A tryptophan on one of the target's helices is the most distinctive residue of this site, where nonpolar side chains lie among lysines and arginines. The target is Methylated-DNA-[protein]-cysteine S-methyltransferase DNA binding domain-containing protein, and the binder is a 63-residue minibinder with two helices.

Target sequence: MAKPRKTWREKLLDSKGLPKVAVIEGKLSKRWGEGTVAIPAPREVDEIMKAVPKGRLITTKEIQTKVAQKHNATMGCPICCGIFAWIAAHAADEAETEGAKRITPYWRTLKSGGELNPKFPGGVEKLTVRLEAEGHRVVVKGKKWIVADYESRLVSSDLSDQAQPTGRVSSRGQPAKSAGRGR

Starting binder: QPNFSPEDEERIRALLRFLRDDPDEYGVAGSGDPAEDARRLEEAVRFLWPILKPYVPPPEEFQ

Here is the predicted structure of the unmutated complex.
């Protein structure tokens, strides 16, 4: 009798002894450098993706950084973070198809350089629709679909999200988002 | 490098095909040589395979 396939949400919820931190050894140290690598549980990647507010973006590199910081490691595993973001995106699509109204906003998670991930549900076309509905602009550069000016929309670029209360610039005769914010 | 079962080898190869378009994403790019970047990705996937295996679907299920 064939074994039932795990659903995307079942894969997301199955931690299998994760998270863990491993010492980077052997051939990998030539690729990733010396130190430690944090391998998150899939839920931890999903939680990071869920926290990205409308109008903001995150890259897989920033997910890796947050995982490393949470686990006091040199780096977050780029392969595991990428695969677990992919699982989280499909788990969200699965839940939405079944009627969920609040899902992980996976369209806000980009590859390096602000590139849409074509492996996410609906591919670049559906991701573009979702992103443009949130005020982003998607452009095509060669074979890549990229959010224009994505760096200014990253959660890591928003000093207010860093909870650093400073003498902030409240009003001026110049754009309110000028470099006058306390960074 | 461990010897994996033939079934695991097939699954590893499918995962590598799935990932290969994005070597910059996985910390293995930068050699200037696509064949070397692919070898680097394979080394990393094989190292991680015991951790990754429960999450990687059979080859026919990659979308």
């Amino acid at each position: 009798m064939a074994k039932p396939r795990k659903t995307w949400r079942e894969k997301l919820l199955d931690s299998k002894g994760l998270p863990k931190v491993a010492v980077i050894e052997g051939k990998l140290s030539k690729r990733w450098g010396e130190g430690t690598v944090a391998i998150p549980a899939p839920r931890e990647v999903d939680e990071i993706m869920k926290a990205v507010p409308k109008g903001r973006l995150i890259t897989t590199k920033e997910i890796q950084t947050k995982v490393a910081q949470k686990h006091n490691a040199t780096m977050g595993c780029p392969i595991c973070c990428g695969i677990f973001a992919w699982i989280a995106a499909h788990a969200a699509d699965e839940a939405e198809t079944e009627g969920a109204k609040r899902i992980t906003p996976y369209w806000r998670t980009l590859k390096s350089g602000g590139e849409l991930n074509p492996k996410f549900p609906g591919g670049v076309e559906k991701l573009t629709v979702r992103l443009e509905a949130e005020g982003h602009r998607v452009v095509v550069k060669g074979k890549k679909w990229i959010v224009a000016d994505y760096e200014s929309r990253l959660v890591s670029s928003d000093l207010s999200d860093q909870a650093q209360p400073t003498g902030r610039v409240s009003s001026r005769g110049q754009p309110a988002k000028s470099a006058g914010r306390g960074r | 490098q461990p010897n994996f079962s033939p079934e695991d080898e097939e699954r590893i190869r499918a995962l590598l095909r799935f990932l290969r378009d994005d070597p910059d994403e996985y910390g293995v790019a930068g050699s200037g040589d696509p064949a070397e970047d692919a070898r680097r990705l394979e080394e990393a996937v094989r190292f991680l395979w015991p951790i990754l295996k429960p999450y990687v679907p059979p080859p026919e299920e990659f979308q």

All structures and binding outcomes here are computed, not measured. Each mutant is compared with its parent, the best design so far. Residues belong to the binder unless marked as the target's.

## G27→S + Y55→G

G27→S + Y55→G ranks far worse than the starting design. In the parent, Y55 on helix 2 hydrogen-bonds to the backbone of target D14 and S15 and lies against target K16, L18, P42, F84 and I87. Loop residue G27 only grazes target R31, W32 and P78. The mutant cannot be placed reliably on the target. Losing the tyrosine is the likeliest cause, though the serine may contribute.

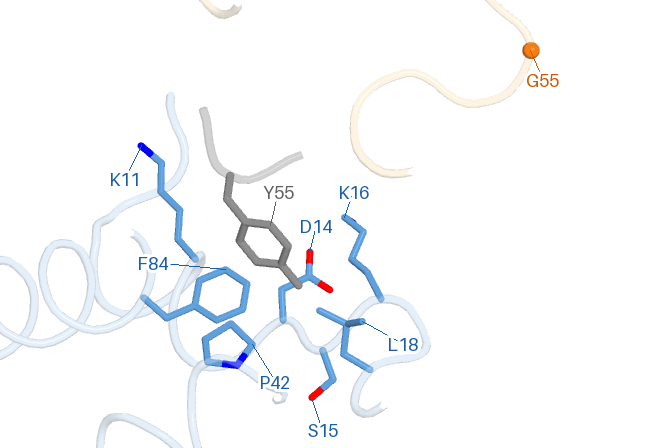
Y55→G laid onto the parent's pose, with the old side chain gray, the new residue orange, and target residues including D14, S15 and F84 blue. These views use one predicted model apiece and draw its polar contacts as dashes; the discussion ignores those that don't recur across predictions.

## L41→H + E61→R

With L41→H + E61→R, the ranking hardly moves. Position 41 on helix 2 trades a faint contact with target I79 for one with target R31. In the C-terminal tail, R61 still touches target R5 but loses the glutamate's salt bridge, which suggests that this bridge is dispensable.

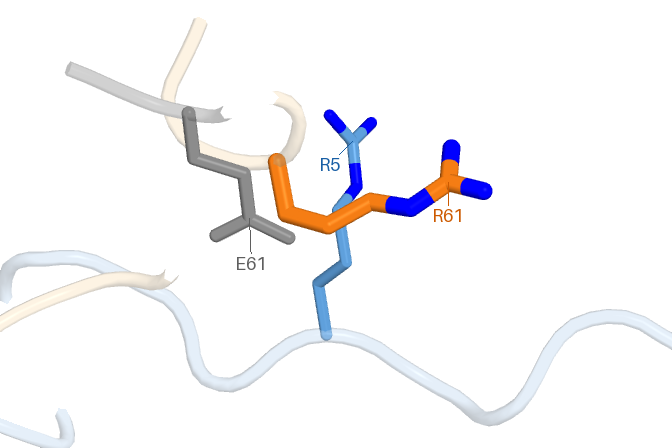
E61→R beside target R5.

## R20→A + F47→R

R20→A + F47→R is predicted to boost binding. Position 20 on helix 1 has no lasting target contact before or after, and position 47 on helix 2 rests against target L28 with either side chain. The contacts do not explain the gain. Both replacements carry forward into the new parent.

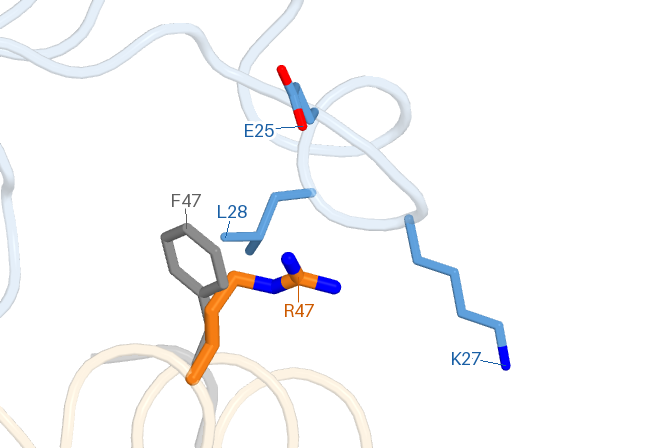
F47→R with target E25, K27 and L28.

## R47→L + Y55→E

R47→L + Y55→E is predicted to diminish binding sharply. The parent's R47 touches target L28, but the mutant yields no trustworthy pose for comparison. Glutamate at 55 would put a charge where the ring meets target L18, P42 and F84, a plausible mismatch with such a nonpolar surface.

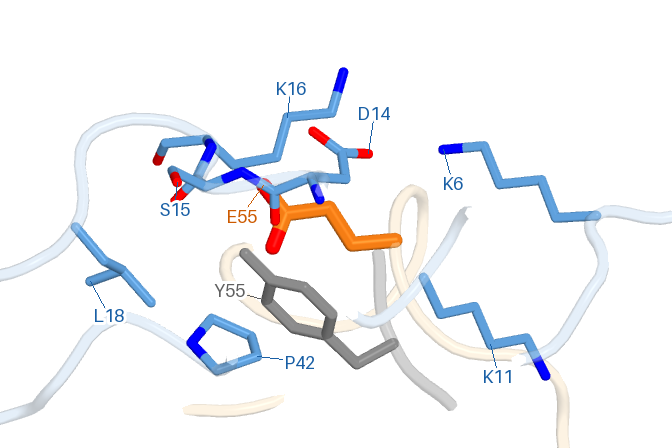
Y55→E laid onto the parent's pose, near target D14, S15, L18 and P42.

## L15→F + P57→Q

L15→F + P57→Q ranks level with the parent. On helix 1, phenylalanine keeps the leucine's contact with target I83, which F18 now reaches too. In the tail, glutamine gives up the proline's contact with target W86. These changes may be minor, or they may cancel.

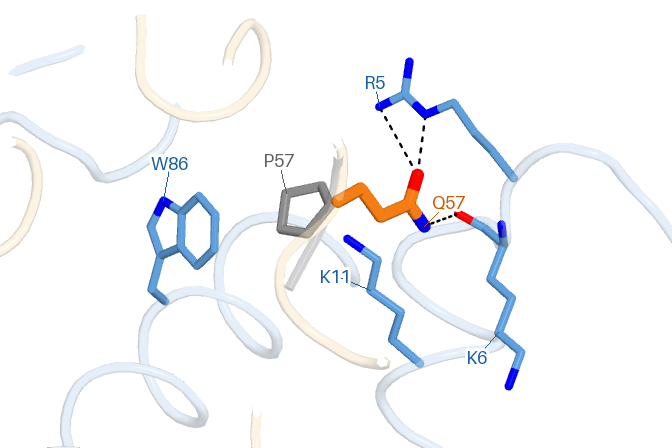
P57→Q with target R5, K11 and W86.

## L52→K + Y55→M

The mutant L52→K + Y55→M ranks much worse, and its placement on the target is uncertain. In the parent, L52 on helix 2 sits against target I83, a poor setting for a charged amine. Methionine at 55 is nonpolar but lacks the tyrosine's ring and hydroxyl. Either replacement could account for the drop.

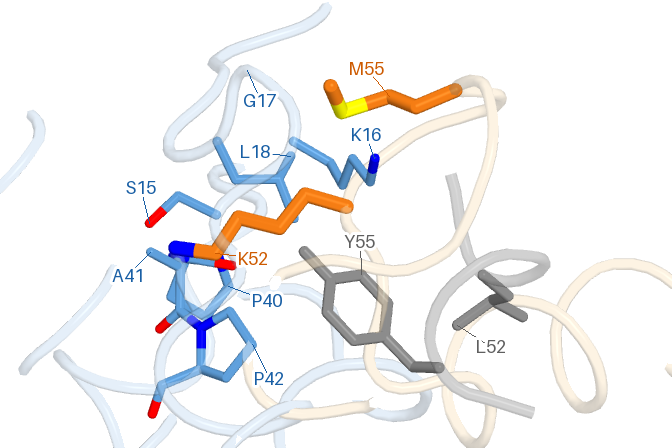
L52→K + Y55→M laid onto the parent's pose, near target S15, K16, L18 and P42.

## E25→W + F62→I

Predicted binding is essentially unchanged by E25→W + F62→I. Binder E25, in the loop between the helices, hydrogen-bonds to target T60 and S112. Tryptophan gives up those bonds, spreads over a patch including target T60, A85, L110, K111 and F120, and bonds to the backbone of target G82. The new packing may compensate for the lost polar contacts. In the tail, I62 touches target W86 as F62 does.

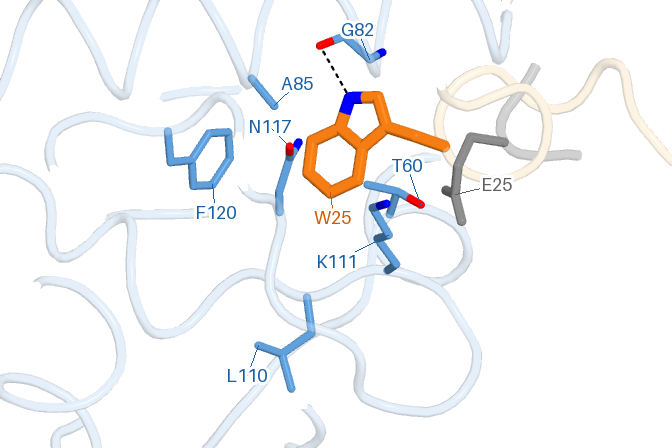
E25→W among target T60, G82, A85, K111 and F120.

## P54→D + Y55→W

P54→D + Y55→W ranks worse. Position 54 on helix 2 stays against target K16. Tryptophan keeps much of the tyrosine's packing, including target L18, P42 and F84, but loses target I87 and the hydrogen bonds to the target backbone. An aromatic ring alone may therefore be insufficient, although the aspartate could share the blame.

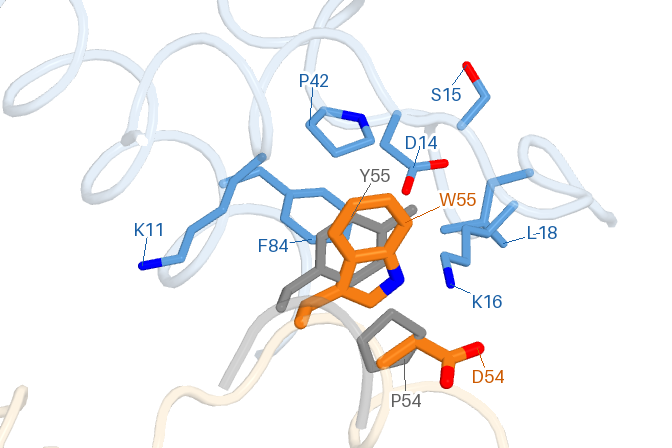
P54→D + Y55→W with target D14, S15, K16, L18 and F84.

## R47→F + P57→E

R47→F + P57→E makes no clear difference to the ranking. The restored phenylalanine lies on target L28 as the arginine does, while E57 leaves target W86 and only brushes target R5 and K11. This gives reason not to credit the earlier gain to R47 alone. The parent keeps its arginine.

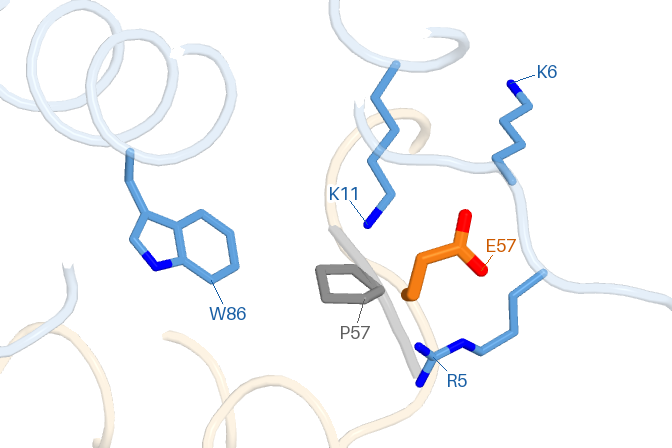
P57→E near target R5, K11 and W86.

## D22→G + L48→E

D22→G + L48→E is predicted to diminish binding greatly. Glycine removes the salt bridge from loop residue D22 to target K111, though D21 forms one in its place. On helix 2, L48 covers target C77 and I79, whereas glutamate leaves both and scarcely reaches target I39. L52 also shifts from target I83 to I79. Since the bridge is replaced, a charge on the nonpolar face seems the larger problem.

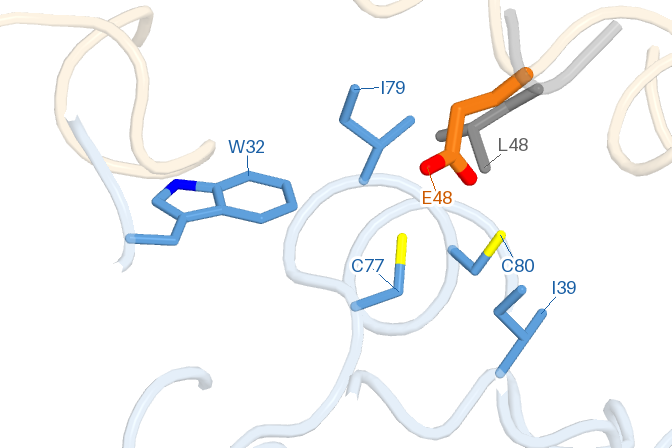
L48→E with target I39, C77, I79 and C80.

## P54→Y + P57→V

P54→Y + P57→V ranks about the same as the parent. Tyrosine takes over the contact with target K16, and valine loses target W86 while just reaching target K11. Neither proline appears essential.

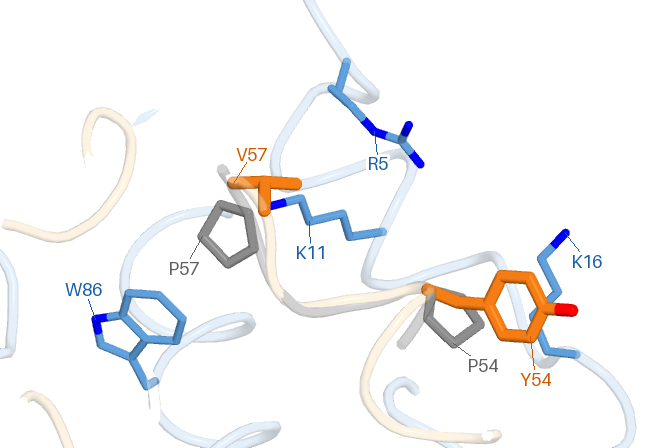
P54→Y + P57→V with target K11, K16 and W86.

## V28→I + Y55→I

V28→I + Y55→I is predicted to diminish binding. Loop position 28 skims target W32 either way. Isoleucine at 55 touches target K16 and F84, but loses the hydrogen bonds and the contacts with target L18, P42 and I87. A short, branched side chain probably cannot span the pocket as tyrosine does.

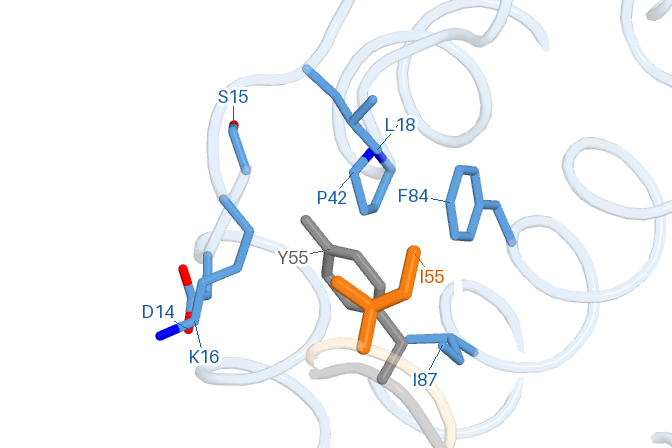
Y55→I among target K16, L18, P42, F84 and I87.

## E60→K + E61→D

The ranking holds steady with E60→K + E61→D. In the parent's tail, E60 forms a salt bridge with target R5, and E61 with target R5 and K11. Neither new residue keeps a stable contact. Such bridges may be worth little because water competes well for charges at the edge of an interface.

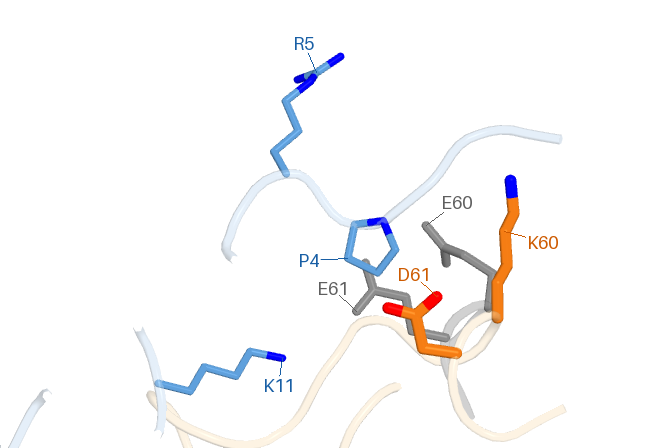
E60→K + E61→D near target P4, R5 and K11.

## D22→P + L48→F

D22→P + L48→F ranks worse than the parent. Proline loses the salt bridge to target K111. Phenylalanine keeps target C77 and reaches target L28, W32 and I39, but comes away from target I79. Wider contact need not mean a better fit, though the lost bridge or a stiffer loop could also be responsible.

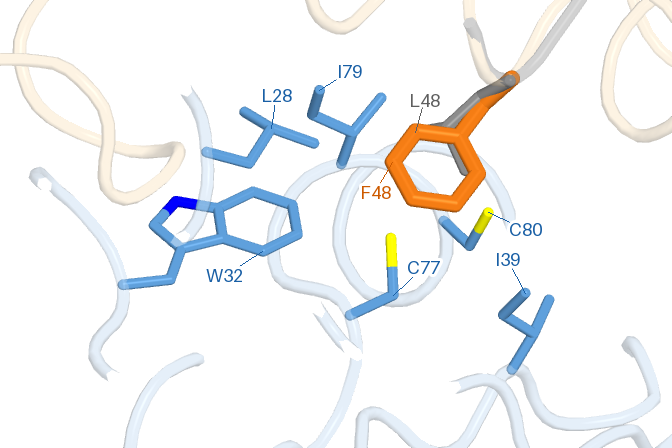
L48→F among target L28, W32, I39, C77 and I79.

## L19→G + Y55→W

L19→G + Y55→W ranks far worse. Tryptophan again occupies the pocket without the tyrosine's hydrogen bonds, and I51 loses its contact with target L18. L19 on helix 1 has only a glancing contact with target I83, which glycine removes. The drop exceeds that of the other W55 mutant, perhaps because glycine also destabilizes the helix.

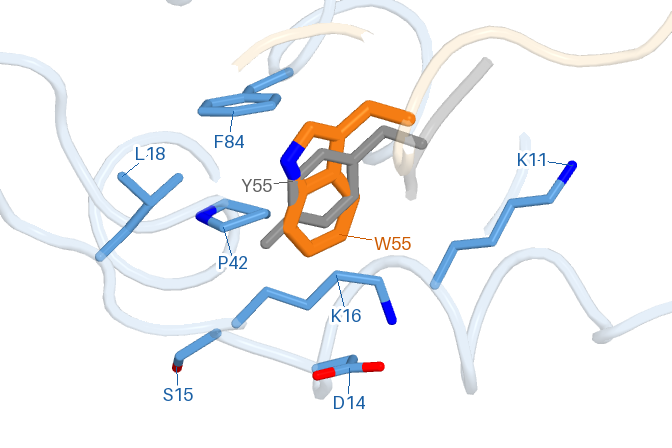
Y55→W with target D14, S15, K16, L18, P42 and F84.

## A29→G + F62→L

A29→G + F62→L ranks better. Loop position 29 makes no persistent target contact in either form, and leucine lies against target W86 just as phenylalanine does. A freer loop or a closer fit on the tryptophan is possible, but the contacts show no cause. This mutant becomes the parent.

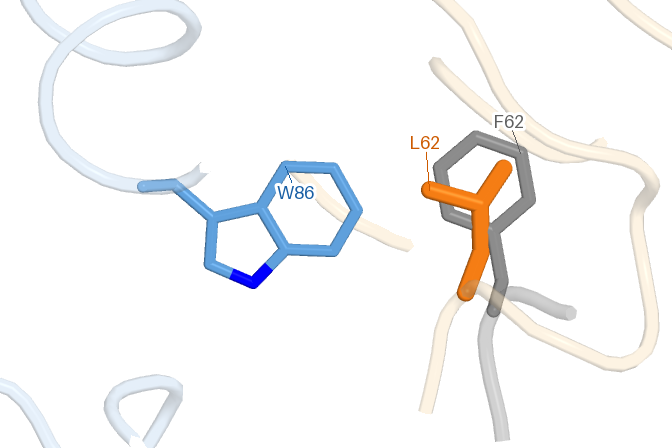
F62→L beside target W86.

## D24→E + R40→I

D24→E + R40→I is predicted to boost binding. Loop position 24 has no consistent target contact with either acid. On helix 2, R40 holds its positive charge close to target R31, whereas isoleucine keeps that packing without the repulsion and also reaches target L28. The binder's loop gains backbone hydrogen bonds as well, from Y26 to target W32 and from V28 to target R31. I40 is the more plausible contributor, although it is not tested alone. Both replacements carry forward.

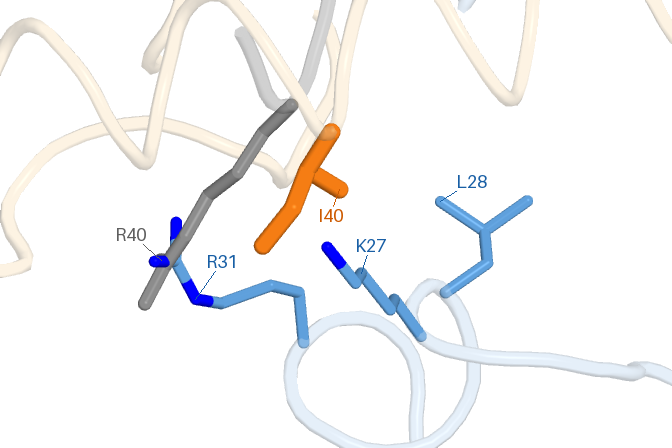
R40→I with target K27, L28 and R31.

## E25→L + A44→M

E25→L + A44→M ranks worse than this new parent. Leucine touches target T60 and K111 but cannot make the glutamate's hydrogen bonds. On helix 2, methionine extends beyond the alanine's contact with target L28 to target W32 and I79, and Y26 loses its backbone bond to target W32. Leucine may lack the broad compensating surface of tryptophan at 25, or methionine may crowd the loop.

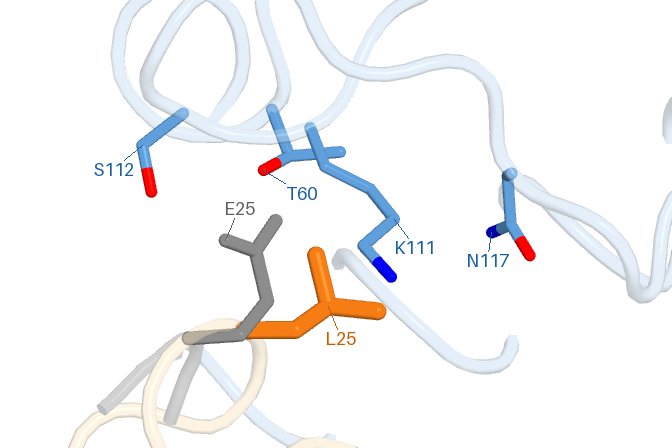
E25→L with target T60, K111, S112 and N117.

## What the predictions favor

The best design combines R20→A + D24→E + A29→G + R40→I + F47→R + F62→L. It ranks far better than the start, and its interface is predicted with confidence.

Final binder: QPNFSPEDEERIRALLRFLADDPEEYGVGGSGDPAEDARILEEAVRRLWPILKPYVPPPEELQ

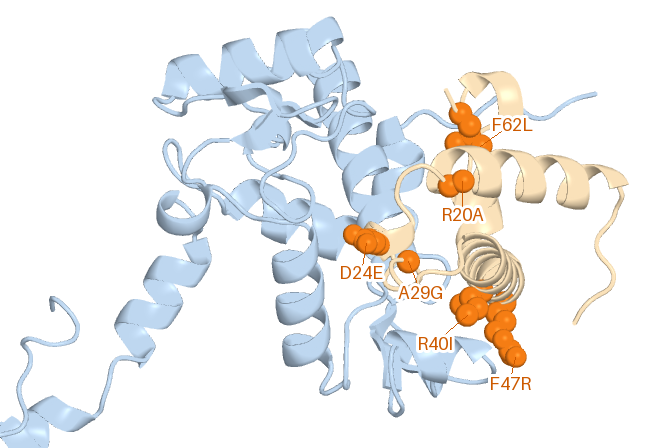
The whole final complex, with the target pale blue, the binder pale orange, and side chains that differ from the start as orange spheres.

The predictions most consistently favor tyrosine at 55, with its ring against target L18, P42, F84 and I87 and its hydroxyl bonded to the backbone of target D14 and S15. Every mutant that replaces it ranks worse, though each carries a second replacement. The same face of helix 2 suits medium-sized nonpolar side chains: L48 on target C77, I79 and C80, I51 on target L18 and I39, and L52 on target C80 and I83. Near target L28 and R31, the favored design has an uncharged I40 and a small A44.

Around this core, L15 covers target I83, while F18 and L62 lie on target W86. Acidic loop residues serve the polar edge, with D21 pairing with target K119, D22 pairing with target K111, and E25 bonding to target T60 and S112. Positions 57, 60 and 61 appear tolerant. The predictions argue against charges at 48, 52 or 55 and a positive residue at 40, and more tentatively against extra bulk at 44 or 48 and glycine at 19.